# An antibody Fv and its interface with a DUF1573 domain

The target is a DUF1573 domain-containing protein from Bacteroidota.

Target sequence: MKTNINTFLKDPLGFTKGIFCFKKVLSYLLCLTFASTFSQAKMEIKDAKKSFGMVKKGEVVKLDYDFTNTGTEPLLITDVEVSCSCTTVDFPKQPIAPGQSAKVIVSFDTKTVYDRQDRVVLVKSNDPKSPAKIRYKGIVLRK

Starting Fv, numbered sequentially along each chain: VH: QVQLVQSGAEVKKPGASVKVSCKASGYTLSSYPISWVRQAPGQGLEWMGVILGKLYIKYAQKLQGRVTMTTDTSTSTAYMELRSLRSDDTAVYYCARRRNSGLDVWGQGTTVTVSS VL: DIQMTQSPSSLSASVGDRVTITCRASEDILFLLSWYQQKPGKAPKLLIYAATQLHTGVPSRFSGSGSGTDFTLTISSLQPEDFATYYCQQAFKNATFGQGTKLEIK

Nothing here has been measured: all structures and all effects on binding are a model's predictions.

## The loops facing target Glu81, Ser83 and Lys124

The first variant combines heavy Ser101→Arg + light Tyr49→Asn + light Ala91→Leu. In the starting design, which serves as the parent, heavy Ser101 in CDR-H3 hydrogen-bonds to target Glu81, partly through its own backbone. Light Tyr49, a framework residue, grazes target Ser85, and the backbone of light Ala91 in CDR-L3 hydrogen-bonds to target Lys124.

By the model, this variant is far less likely to bind, and it is dropped. It cannot be placed reliably on the target, so there are no new contacts to read. Arginine might seem a natural partner for a glutamate, but both it and leucine add bulk where a small residue brings the backbone close to the target. Crowding is plausible, though no single substitution can be blamed.

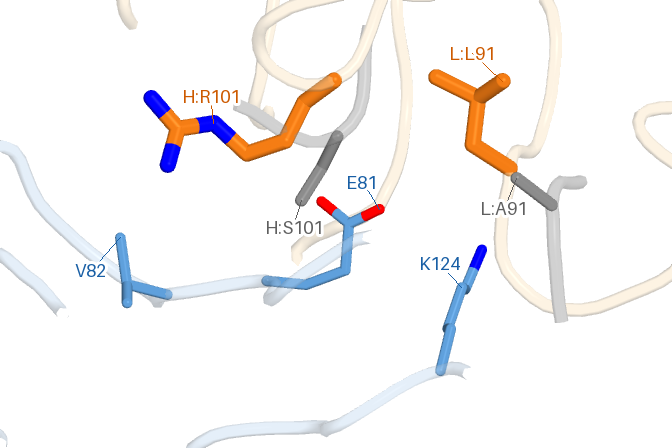
Heavy Ser101→Arg and light Ala91→Leu beside target Glu81, Val82 and Lys124, with old side chains in gray, new ones in orange and target residues in blue. Here and below, any dashes link polar atoms that lie close in one sampled model; the description keeps to bonds found in a majority of the models.

Next comes heavy Leu55→Lys + light Gln53→Ile + light Phe92→Tyr. Heavy Leu55 in CDR-H2 rests against target Leu76 and Pro95. Light Gln53 in CDR-L2 hydrogen-bonds to the backbone of target Ser83 and lies along that residue and target Cys84, while light Phe92 in CDR-L3 leans on target Pro131.

The model rates the combination less likely to bind, so the parent stays. Heavy Lys55 only skims the nonpolar pair that leucine covered, and light Ile53 keeps the packing but cannot form a side-chain hydrogen bond. Light Tyr92 still meets target Pro131, and the backbone of heavy Asn100 gains a bond to target Asp79. The weaker packing and the lost bond are both reasonable suspects.

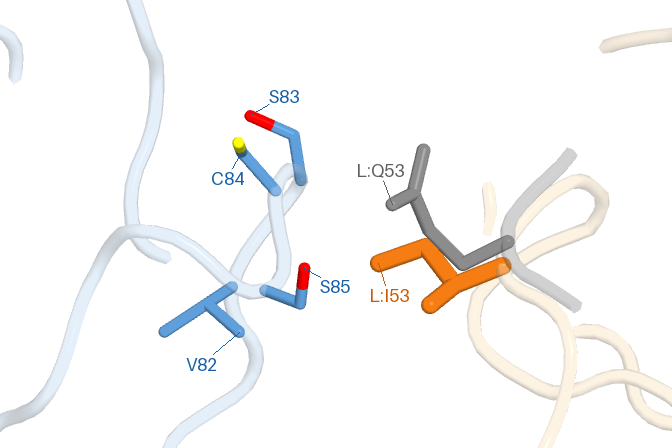
Light Gln53→Ile next to target Val82, Ser83, Cys84 and Ser85.

## CDR-H2 and target Thr78

Heavy Leu52→Tyr changes a CDR-H2 residue that sits against target Thr78. With this substitution alone, binding becomes far less likely in the model, and leucine is kept. No dependable arrangement of the complex emerges. Tyrosine is longer and more rigid than leucine, so the space beside the threonine may be unable to take its ring.

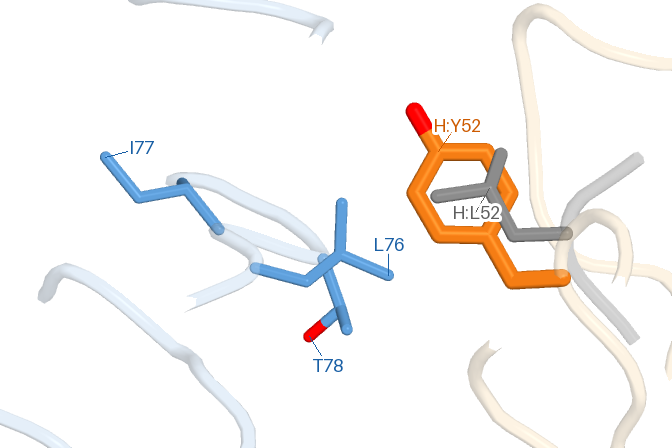
Heavy Leu52→Tyr near target Leu76, Ile77 and Thr78.

In the same loop, heavy Tyr56→Asn replaces a ring that lies against target Thr78 and Asn126. This variant is much less likely to bind, by the model, and is set aside. Its position on the target is also uncertain. Asparagine can form hydrogen bonds, but it probably lacks the reach and flat surface needed to cover both target residues.

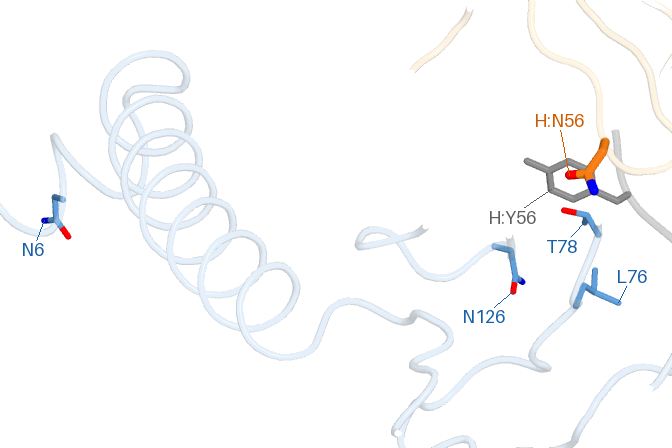
Heavy Tyr56→Asn with target Leu76, Thr78 and Asn126.

## The light chain around target Ser83

The following variant is heavy Lys54→Asn + heavy Ile57→Thr + light Gln53→Asn. The two heavy residues belong to CDR-H2 and make no lasting contact with the target. Light Gln53 is the residue that bonds to the backbone of target Ser83 and lies along target Cys84.

The model finds this one more likely to bind, and it becomes the parent. Light Asn53 gives up glutamine's packing but retains the hydrogen bond, while the new heavy residues still have no steady partner. Elsewhere, heavy Arg98 in CDR-H3 gains a salt bridge to target Glu81, and heavy Tyr56 slips off target Asn126. A small shift that lets the charges pair could explain the gain, but the credit cannot be divided among the substitutions.

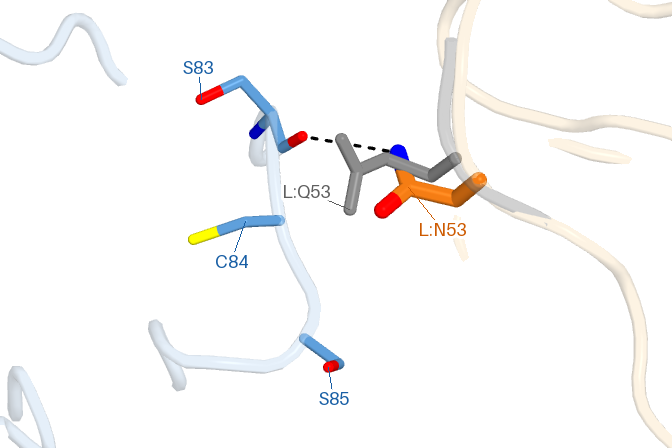
Light Gln53→Asn beside target Ser83, Cys84 and Ser85.

The new parent then receives heavy Pro33→Asp + light Phe31→Leu + light Ala91→Ile. Heavy Pro33 in CDR-H1 brushes target Thr78 and Asp79. Light Phe31 in CDR-L1 spreads across target Glu81, Val82, Ser83, Val120 and Leu122, and light Ala91 makes the backbone bond to target Lys124.

The predicted likelihood of binding falls steeply, and the variant is discarded. The model settles on no trustworthy complex, and each substitution offers a possible cause. Aspartate brings a negative charge toward target Asp79, leucine cannot cover as much surface as phenylalanine, and isoleucine may crowd light position 91.

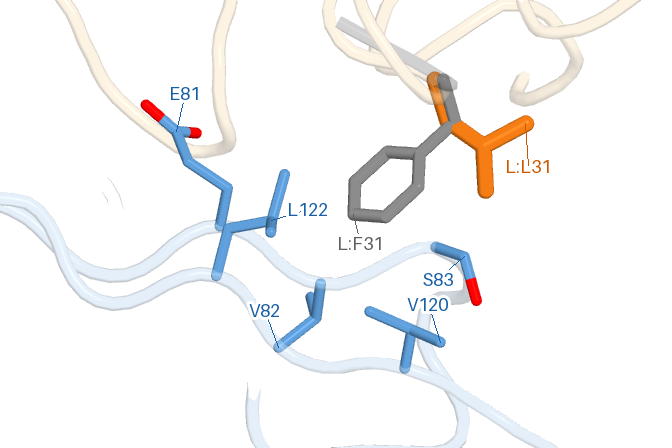
Light Phe31→Leu, with the variant laid onto the earlier design's pose, among target Glu81, Val82, Ser83, Val120 and Leu122.

Light Asn53→Asp keeps the shape of the side chain that bonds to the backbone of target Ser83 but gives it a charge. By the model, the result is far less likely to bind, and asparagine stays. The hydrogen bond is gone, and the aspartate merely grazes target Ser83, Cys84 and Ser85. An amide can donate a hydrogen bond to a backbone carbonyl, whereas a carboxylate cannot. A need for a donor would fit everything seen here: glutamine and asparagine make the bond, while isoleucine and aspartate do not.

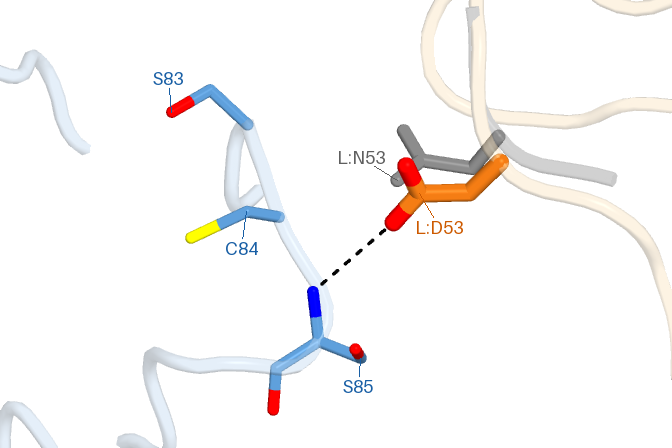
Light Asn53→Asp alongside target Ser83, Cys84 and Ser85.

## CDR-L1 and CDR-H3 near target Glu81

Light Leu32→Ala shortens a CDR-L1 side chain that presses against target Glu81 and Leu122. Binding is more likely in the model, and this variant takes over as the parent. The alanine itself keeps only a faint contact with target Leu122. However, heavy Ser101 gains a hydrogen bond to the backbone of target Val82, light Leu30 reaches target Lys133, and light Lys93 meets target Pro131. The leucine may have been propping the surfaces apart, so that removing its contacts lets other residues settle in.

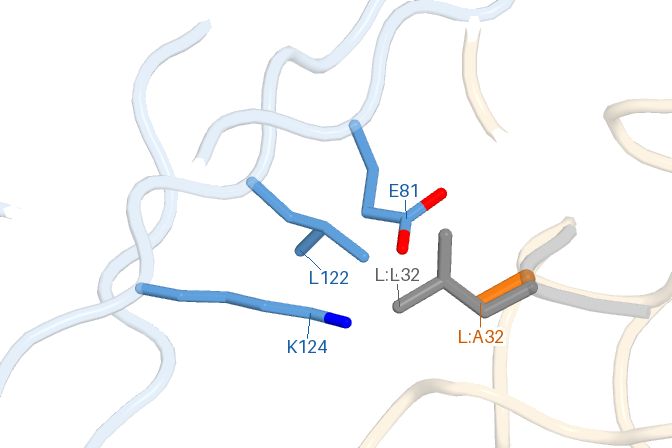
Light Leu32→Ala near target Glu81, Leu122 and Lys124.

Heavy Leu103→Phe enlarges a CDR-H3 residue with no stable target contact. The model judges the variant more likely to bind, so it is carried forward as the parent. The phenylalanine has no steady partner on the target either, and heavy Ser101 loses its hydrogen bond to target Glu81. These contacts do not explain the gain. The ring might support the loop or the pairing of the two chains, but that is conjecture.

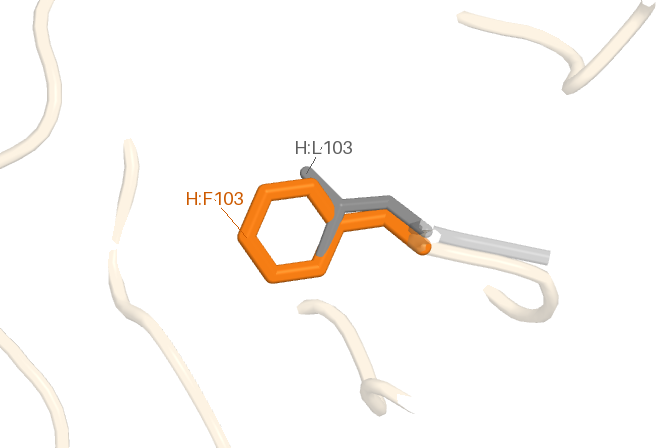
Heavy Leu103→Phe, with no target residue close enough to be drawn.

Light Ala32→Leu restores the starting residue, now alongside heavy Phe103, where alanine just reaches target Leu122. This makes the design less likely to bind, by the model, and alanine is retained. The leucine again contacts target Glu81 and Leu122, light Leu30 shifts from target Lys133 to Leu122, and heavy Ser101 regains its bond to target Glu81. Light Lys93 leaves target Pro131, and heavy Tyr56 loses target Asn126, which it had recovered in the parent. With the swap tested in both directions, a small residue at light position 32 appears to let the wider interface fit better.

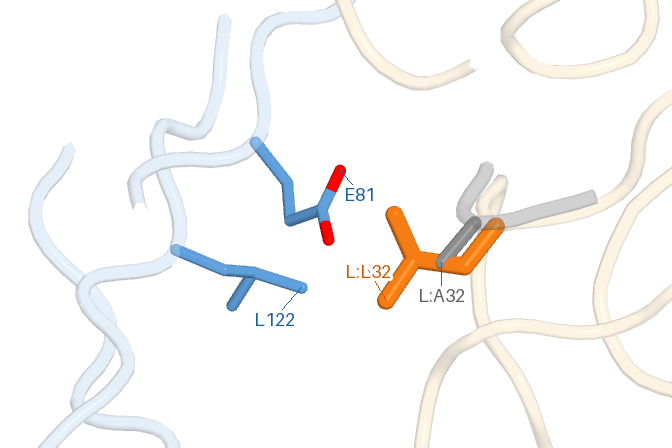
Light Ala32→Leu beside target Glu81 and Leu122.

## Heavy positions 56 and 33 and the light framework

Heavy Tyr56→Asn is now tried in the current parent, where the ring spans target Leu76, Thr78 and Asn126. The model makes it far less likely to bind, and tyrosine remains. This time the contacts can be read, and the asparagine keeps only target Leu76. Heavy Pro33 loses target Asp79, and heavy Leu55 loses target Leu76. Heavy Asn54 does touch target Lys93 and bond to its backbone, and heavy Ser101 bonds to target Glu81, but these gains do not compensate. The ring seems to hold its neighbours in place as well as making contacts of its own.

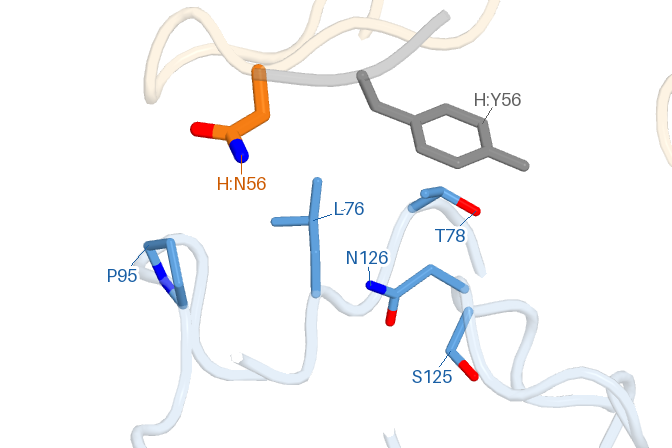
Heavy Tyr56→Asn amid target Leu76, Thr78, Pro95, Ser125 and Asn126.

Light Tyr49→Phe removes the hydroxyl from the framework residue that skims target Ser85. The variant is about as likely to bind as the parent, by the model, and is not adopted. Phenylalanine makes similarly marginal contact with target Cys84 and Ser85, which suggests that the hydroxyl contributes little.

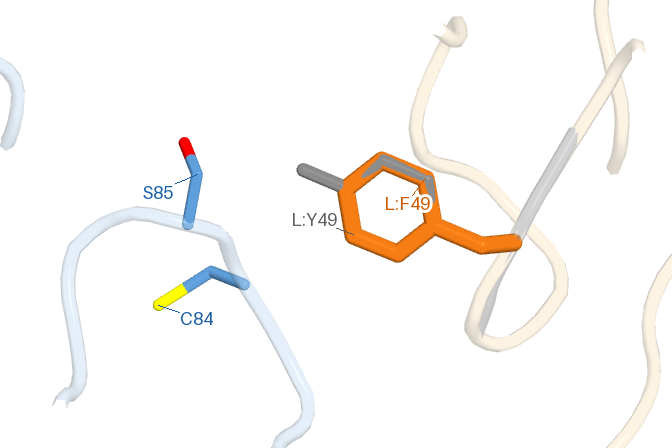
Light Tyr49→Phe near target Cys84 and Ser85.

Heavy Pro33→Leu alters the CDR-H1 residue that now rests against target Asp79. The modelled chance of binding hardly moves, and proline stays. Leucine makes the same contact, so an uncharged side chain of moderate size may be enough here, without proline's rigidity.

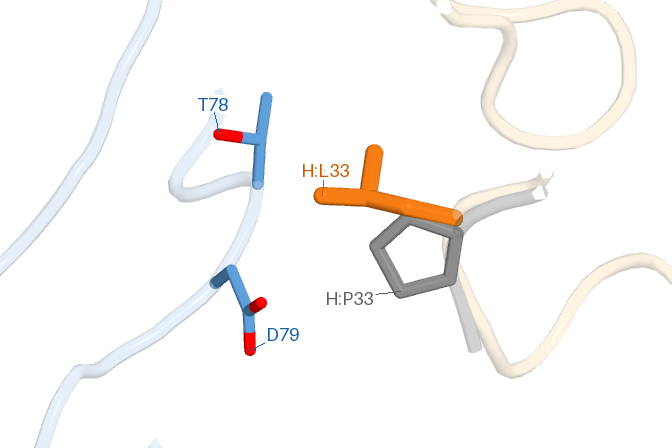
Heavy Pro33→Leu next to target Thr78 and Asp79.

Heavy Tyr56→Gln puts a longer amide than asparagine in place of the ring over target Leu76, Thr78 and Asn126. The model considers it far less likely to bind, and the parent is unchanged. Glutamine holds only target Leu76. Heavy Pro33 and Leu55 again lose target Asp79 and Leu76 respectively, while heavy Ser101 recovers its bond to target Glu81. Since extra length does not help, the missing feature is probably the broad aromatic face.

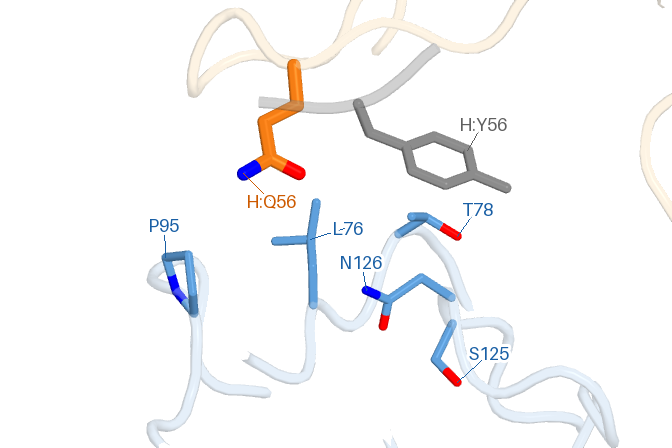
Heavy Tyr56→Gln with target Leu76, Thr78, Pro95, Ser125 and Asn126.

## The whole interface

The best design carries heavy Lys54→Asn + heavy Ile57→Thr + heavy Leu103→Phe + light Leu32→Ala + light Gln53→Asn. By the model, it is far more likely to bind than the starting Fv, and its interface is predicted with confidence.

Final sequence: VH: QVQLVQSGAEVKKPGASVKVSCKASGYTLSSYPISWVRQAPGQGLEWMGVILGNLYTKYAQKLQGRVTMTTDTSTSTAYMELRSLRSDDTAVYYCARRRNSGFDVWGQGTTVTVSS VL: DIQMTQSPSSLSASVGDRVTITCRASEDILFALSWYQQKPGKAPKLLIYAATNLHTGVPSRFSGSGSGTDFTLTISSLQPEDFATYYCQQAFKNATFGQGTKLEIK

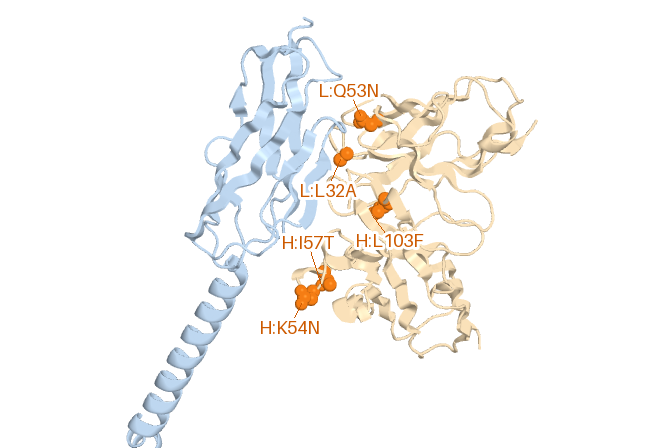
The whole final complex, with the target in pale blue, the binder in pale orange and the side chains that differ from the start as orange spheres.

On the heavy side, the predictions favor a tyrosine ring at position 56 over target Leu76, Thr78 and Asn126, flanked by Leu52 and Leu55. Heavy Arg98 pairs with target Glu81, although it stays close to the like charge of target Lys124, and heavy Ser101 bonds to the backbone of target Val82. Phenylalanine is preferred at heavy 103 for reasons the contacts do not reveal.

On the light side, they favor a neutral amide at position 53 for the backbone of target Ser83, and a small residue at 32. Light Phe31 covers the patch around target Val120 and Leu122, light Phe92 and Lys93 meet target Pro131, and light Ala91 bonds to target Lys124, though none of these was changed alone. Heavy 33 accepts proline or leucine, and light 49 tyrosine or phenylalanine.

The predictions argue against an amide at heavy 56, tyrosine at heavy 52, aspartate at light 53 and leucine at light 32. More tentatively, because these changes came only in combinations, they also discourage extra bulk at heavy 101 or light 91 and loss of the ring at light 31.